# Mutating a nanobody against ribosomal protein bL27

The target, bacterial large ribosomal subunit protein bL27: MKIYGGQAAVAGNIIVRQRGTSHNPGENVYMGKDHTIHAKIDGVVKFEKKKDNKSFVSVVPFEA

The starting nanobody: QVQLVETGGGLVQAGGSLRLSCAASGSTSSIDIMGWFRQAPGKEREFVATISISRGYIYYADSVKGRFTISRDNGKNMVYLQMHSLKPEDTAIYYCAAGRAFRGINEDNYDYWGQGTQVTVSS

The site on the target had two parts. One was a short stretch from Gly5 to Ala8, with Val10 nearby. The other was a largely nonpolar patch of Val44, Val60, Pro61 and Phe62, bordered by Asp42, Lys46, Glu63 and Ala64. The nanobody met the first with its CDR3 loop and the second mainly with CDR2.

All structures here were computed, and every effect comes from a model's assessment of the interface, with nothing measured. Residues are numbered sequentially along each chain, not by an antibody scheme. Each step mutated the template, meaning the best design up to that point.

## Step 1: tyrosine 59 to isoleucine, arginine 103 to leucine, asparagine 106 to leucine

In CDR2, Tyr59 lay against the target's Val44, Val60 and Phe62. In CDR3, Arg103 made a backbone hydrogen bond with target Ala8, while Asn106 bonded to the backbone of Gly5 and touched Gly6.

The variant was a far weaker predicted binder than the template, and the model could not place it reliably. Losing the broad ring or the polar asparagine could have been responsible, but the mutations cannot be separated.

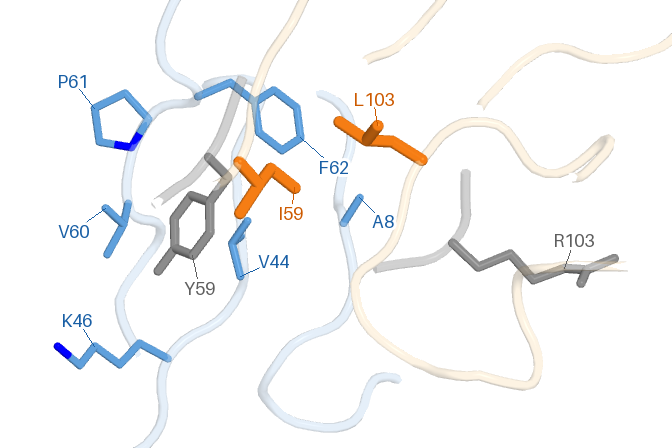
Tyr59 to Ile and Arg103 to Leu near target Ala8, Val44, Val60 and Phe62, with old side chains gray, new ones orange and the target's residues blue. In every panel, a dashed line is a polar contact in that particular model; only those that persist from model to model count as bonds in the text.

## Step 2: glycine 104 to aspartate

Gly104, in CDR3, only grazed the target's Gly6, Gln7 and Ala8.

Set against the template, the variant's computed binding was inferior, and its position was uncertain. The glycine sat between two residues that bonded to the target's backbone, probably leaving little room for a side chain.

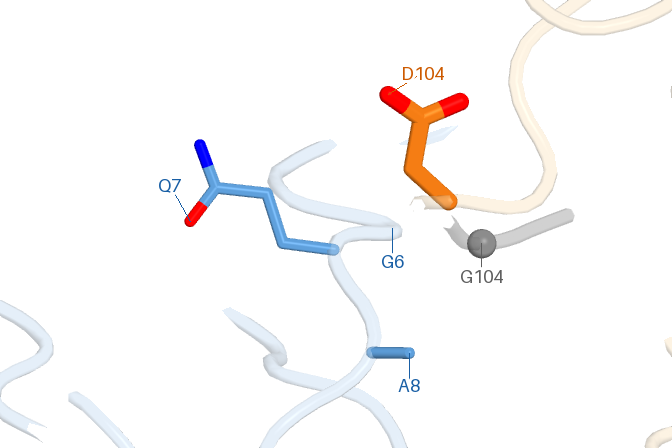
Gly104 to Asp beside target Gly6, Gln7 and Ala8.

## Step 3: asparagine 109 to tyrosine

Asn109, further along CDR3, had no lasting contact with the target.

The mutation was predicted to make the nanobody bind better, and the variant became the template. Tyr109 rested against target Gln7. Its longer, flat side chain apparently covered a surface that asparagine could not reach.

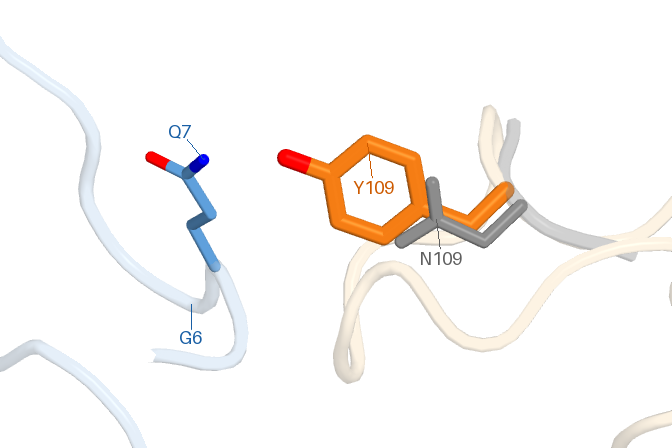
Asn109 to Tyr with target Gly6 and Gln7.

## Step 4: isoleucine 58 to valine, tyrosine 59 to glutamate

Ile58 leaned on the target's Glu63 and shared a backbone hydrogen bond with it. Tyr59 covered the nonpolar patch.

This variant was expected to be a much weaker binder, and it found no dependable placement. Burying glutamate's charge against valines and a phenylalanine is a likely cost, though the shorter residue at 58 may have contributed.

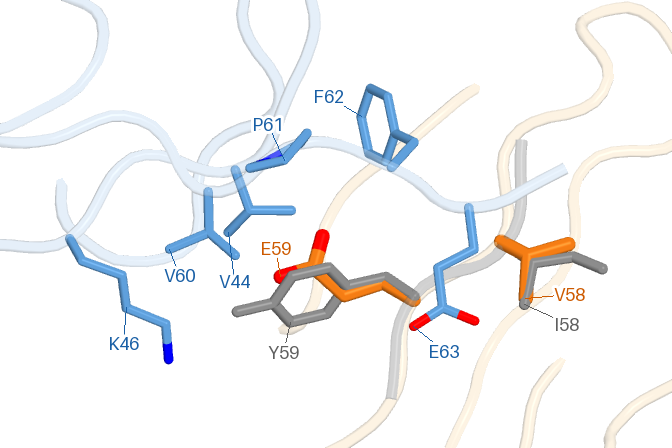
Tyr59 to Glu and Ile58 to Val, laid onto the earlier design's pose, near target Val44, Val60, Phe62 and Glu63.

## Step 5: phenylalanine 102 to leucine

Phe102, in CDR3, touched both Ala8 and Phe62 of the target.

Modelled binding proved superior to the template's, so Leu102 was kept. It held on to target Phe62 but not Ala8. Elsewhere, the nanobody's Asp62 gained a salt bridge with target Lys46, and Asn106 eased away from target Gly6. A smaller, more flexible nonpolar side chain may have let the interface settle differently.

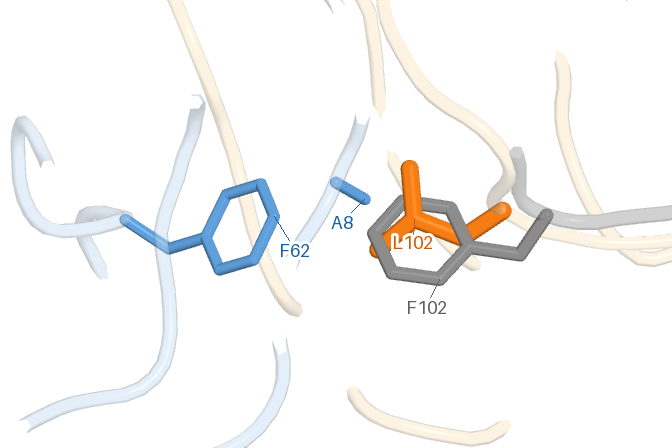
Phe102 to Leu with target Ala8 and Phe62.

## Step 6: glycine 104 to leucine

Gly104 still skimmed the target from Gly6 to Ala8.

Leucine made the nanobody bind far worse in the prediction, with no reliable arrangement of the complex. Since an uncharged side chain had now fared badly too, crowding or the loss of glycine's backbone freedom seemed a better explanation than charge alone.

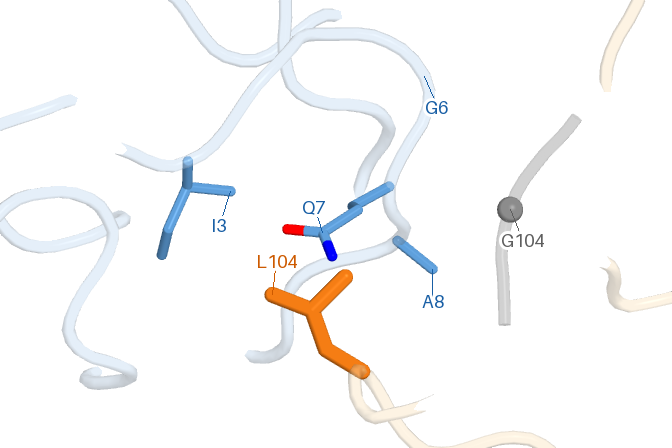
Gly104 to Leu, laid onto the earlier design's pose, beside target Ile3, Gly6, Gln7 and Ala8.

## Step 7: isoleucine 105 to histidine, asparagine 106 to serine

Ile105 made a backbone hydrogen bond with target Gly6 and nestled against Gly6 and Val44, linking the two parts of the site. Asn106 only brushed Gly5 and Gly6 in this template.

The variant was a much weaker computed binder and could not be positioned with confidence. A polar histidine plausibly suited Val44 less well than isoleucine, but serine's share is unknown.

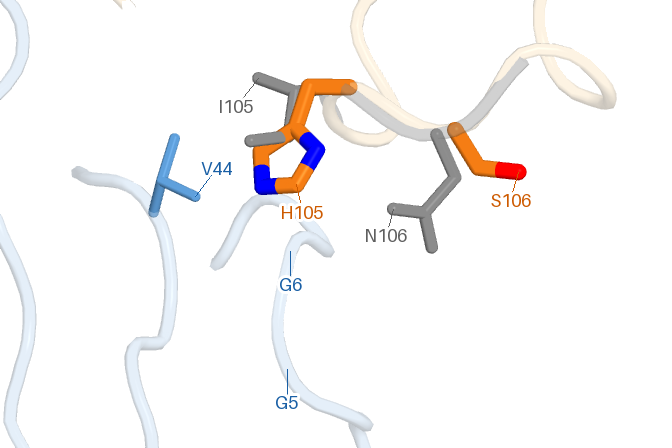
Ile105 to His and Asn106 to Ser near target Gly5, Gly6 and Val44.

## Step 8: leucine 102 to valine

Leu102 sat against the target's Phe62.

Compared with the template, predicted binding was inferior. Val102 lost Phe62 and made only glancing contact with target Ala8. With phenylalanine also trailing leucine, the position seemed to need enough length to reach Phe62 without the bulk of a ring.

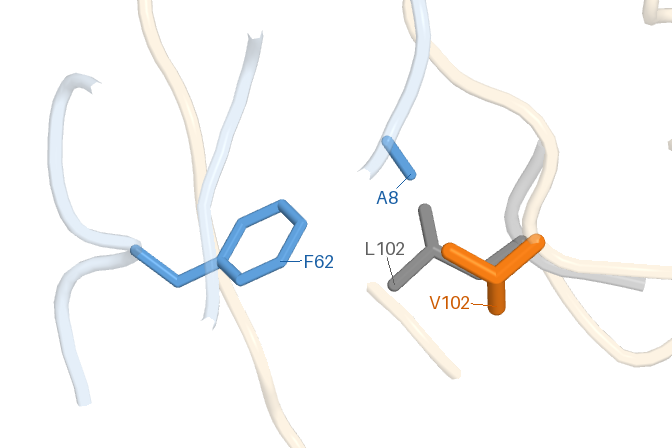
Leu102 to Val with target Ala8 and Phe62.

## Step 9: leucine 102 to tyrosine, glycine 104 to isoleucine, tyrosine 109 to lysine

In CDR3, Leu102 met target Phe62, Gly104 passed lightly over Gly6 to Ala8, and Tyr109 lay on Gln7.

Together the mutations were expected to make the nanobody bind far worse, and no trustworthy complex emerged. Filling position 104 could have been enough, although the other two changes also removed residues that had helped.

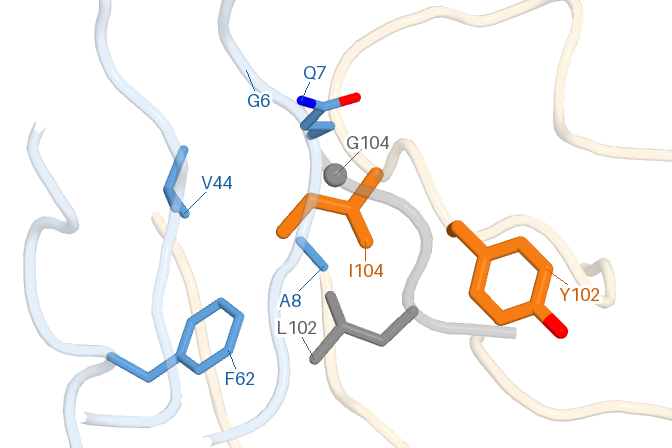
Gly104 to Ile and Leu102 to Tyr near target Gly6, Gln7, Ala8, Val44 and Phe62.

## Step 10: tyrosine 57 to lysine, glycine 104 to tryptophan

Tyr57, in CDR2, hydrogen-bonded to target Asp42 and pressed against Asp42 and Phe62. Gly104 faintly touched the Gly6 to Ala8 stretch.

The variant was a far weaker modelled binder, with an unsettled placement. Lysine could in principle pair with Asp42, but the very large residue at 104 probably masked whatever it did.

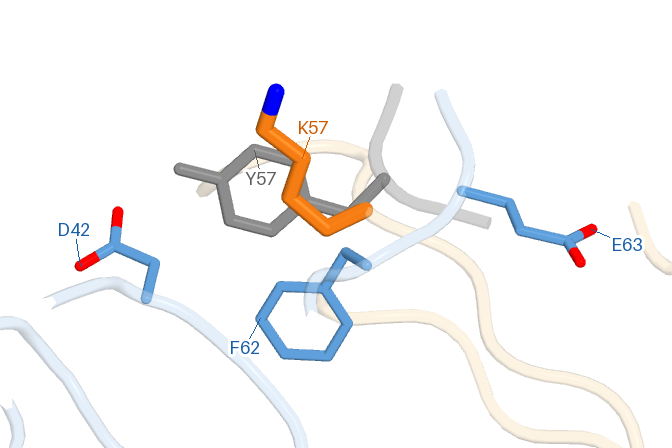
Tyr57 to Lys with target Asp42, Phe62 and Glu63.

## Step 11: glycine 104 to phenylalanine

This step changed only Gly104, with its slight contact along target Gly6, Gln7 and Ala8.

Computed binding was far inferior to the template's, and the model was unsure where the nanobody belonged. Charged, aliphatic and aromatic replacements had each lost on their own, suggesting that the loop needed glycine to lie close to the target's backbone.

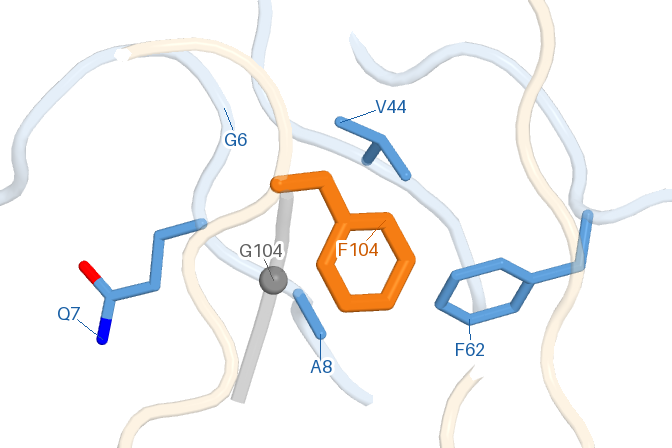
Gly104 to Phe near target Gly6, Gln7, Ala8, Val44 and Phe62.

## Step 12: isoleucine 58 to tryptophan, tyrosine 59 to phenylalanine

Ile58 held target Glu63 through its backbone and by close contact, and Tyr59 spanned Val44, Val60 and Phe62.

The pair was predicted to make the nanobody bind better, and both were carried forward. Trp58 kept the backbone bond, added a hydrogen bond to Glu63 and reached target Ala64. Phe59 retained the patch and extended to Pro61. The nanobody's Tyr57 also met Ala64 and Asn106 returned to Gly6, while the salt bridge to target Lys46 was lost.

Tryptophan offers a wide surface and a hydrogen bond donor, and phenylalanine suits nonpolar surroundings. Either or both could explain the gain.

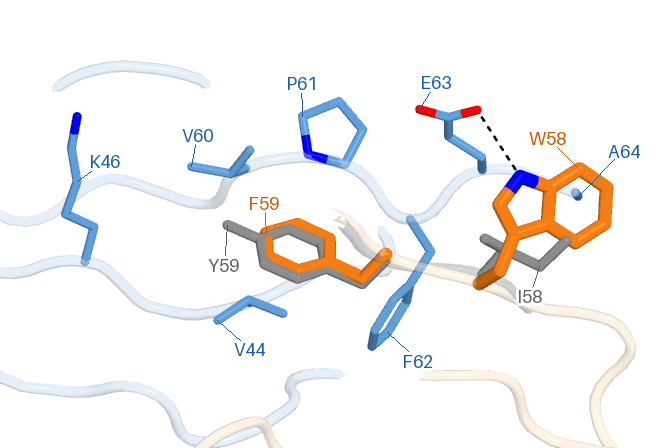
Tyr59 to Phe and Ile58 to Trp with target Val44, Lys46 and Val60 through Ala64.

## Step 13: glycine 56 to isoleucine

Gly56, in CDR2, made only fleeting contact with target Glu63 and Ala64.

The variant was a much weaker predicted binder. Ile56 touched the same residues just as lightly, so the contacts do not explain the drop. The loop may have relied on a backbone shape that comes easily only to glycine.

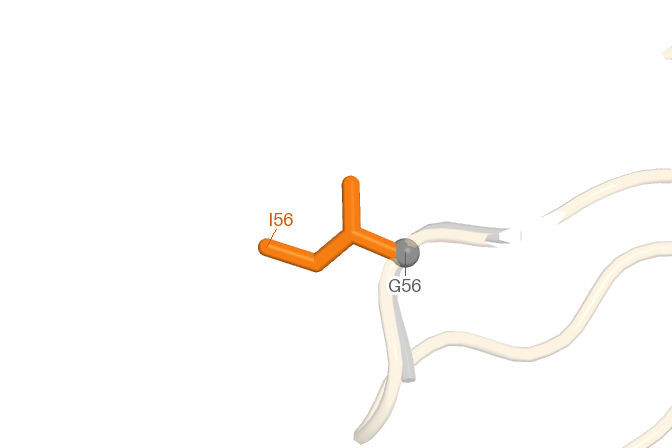
Gly56 to Ile, with no target residue close enough to be drawn.

## Step 14: tyrosine 109 to aspartate

Tyr109 rested on the target's Gln7.

Against the template, modelled binding was far inferior, and the complex became uncertain. Aspartate was presumably too short to replace the ring. Its charge may also have hurt, since the similarly sized asparagine had allowed a defined interface earlier.

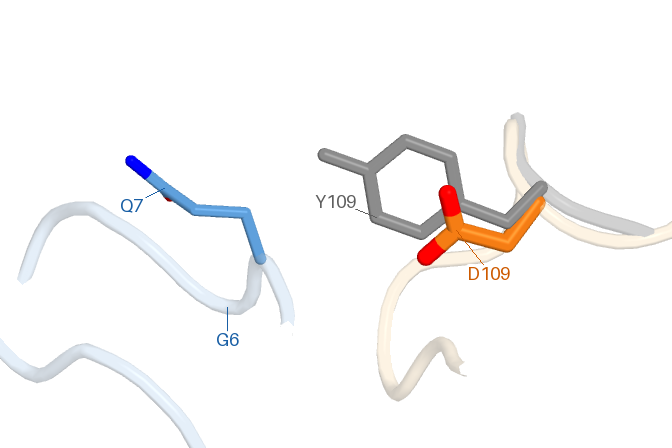
Tyr109 to Asp, laid onto the earlier design's pose, with target Gly6 and Gln7.

## Step 15: methionine 34 to valine

Met34, in CDR1, had no consistent contact with the target.

The mutation left expected binding about the same, and the template was unchanged. Val34 stayed clear of the target too, which fits a mild nonpolar swap outside the interface.

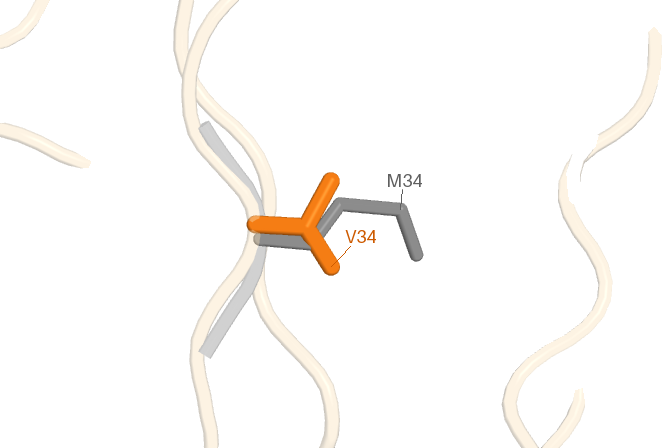
Met34 to Val, with no target residue near enough to show.

## Step 16: phenylalanine 59 to isoleucine, leucine 102 to phenylalanine

Phe59 covered target Val44, Val60, Pro61 and Phe62, and Leu102 also met Phe62.

The variant was a far weaker computed binder and had no reliable placement. Earlier templates had formed an interface with Phe102, so suspicion falls more on Ile59, which probably could not span the patch as a ring did. This step did not isolate it, however.

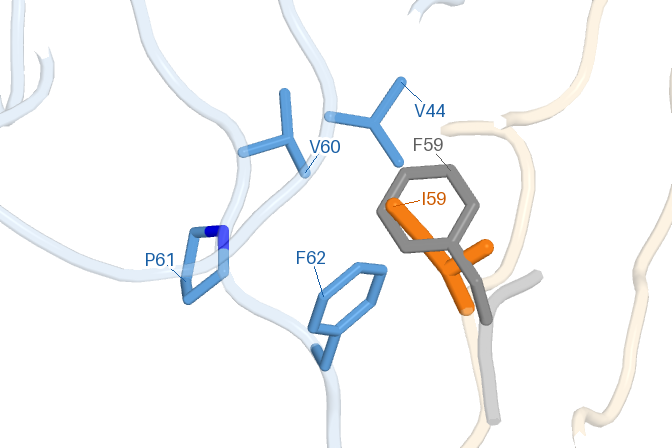
Phe59 to Ile with target Val44, Val60, Pro61 and Phe62.

## Step 17: arginine 100 to leucine

Arg100, near the start of CDR3, did not steadily engage the target.

Predicted binding was essentially indistinguishable from that of the template, which stayed in place. Leu100 formed no lasting contact either, so the positive charge appeared dispensable.

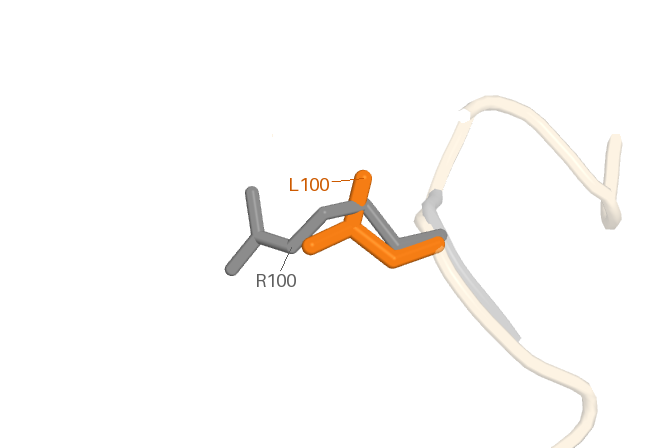
Arg100 to Leu, with no target residue in drawing range.

## Step 18: isoleucine 33 to valine, methionine 34 to valine, arginine 100 to leucine

Ile33 and Met34 in CDR1 and Arg100 in CDR3 all lacked steady contact with the target.

The combination was predicted to make the nanobody bind better, and it became the template. None of the new residues engaged the target, so contacts offer no explanation. Val34 and Leu100 had each been neutral alone, but Val33 was never tried by itself. It or the combination may have subtly adjusted how the loops were supported.

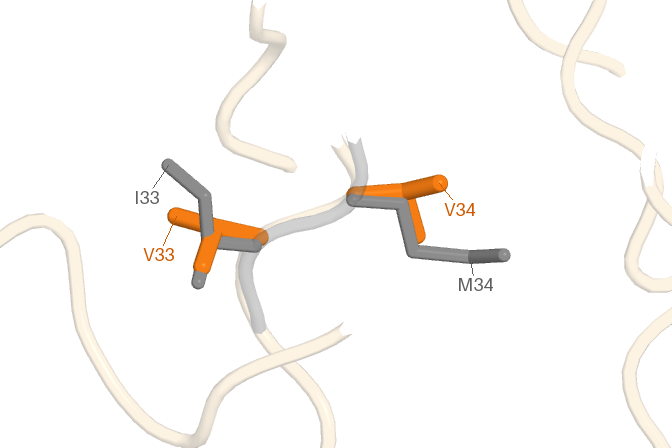
Ile33 to Val and Met34 to Val, with no target residue close enough to appear.

## The resulting design

The best design overall came from step 18: QVQLVETGGGLVQAGGSLRLSCAASGSTSSIDVVGWFRQAPGKEREFVATISISRGYWFYADSVKGRFTISRDNGKNMVYLQMHSLKPEDTAIYYCAAGLALRGINEDYYDYWGQGTQVTVSS

It carried Val33, Val34, Trp58, Phe59, Leu100, Leu102 and Tyr109. Its predicted binding was far better than the starting nanobody's, and its interface was modelled with confidence. That interface also included a salt bridge from the nanobody's Arg55 to target Asp42, and contact between framework Tyr60 and target Glu63.

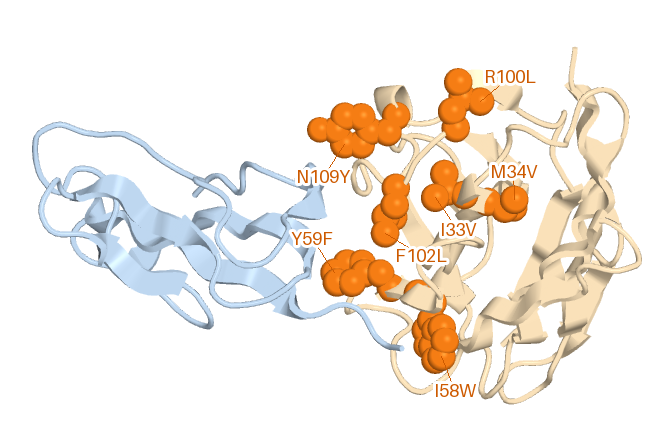
The whole final complex, with the target pale blue, the nanobody pale orange and the side chains that differ from the start as orange spheres.

## What this target wants from a binder

Over the target's Val44, Val60, Pro61 and Phe62, the predictions favor nonpolar cover: an aromatic ring at binder position 59 and a mid-sized leucine at 102. At the patch's edge, they favor residues that combine broad surface with hydrogen bonding, as Trp58 did with target Glu63 and Tyr57 with Asp42. The evidence for 57, 58 and 59 comes from contacts and combined mutations only.

Along target Gly5 to Ala8, they favor a CDR3 lying close enough for backbone hydrogen bonds from binder positions 103 and 105. In the best design, Ile105 also reached target Val44, Asn106 bonded to Gly5, and Tyr109 set a ring against Gln7.

The predictions argue against replacing the binder's Gly104, putting isoleucine at 56, shortening 102 to valine or placing aspartate at 109. Less directly, they argue against giving up the ring at 59. A glycine that hardly touches the target can still be among the least replaceable residues in a design.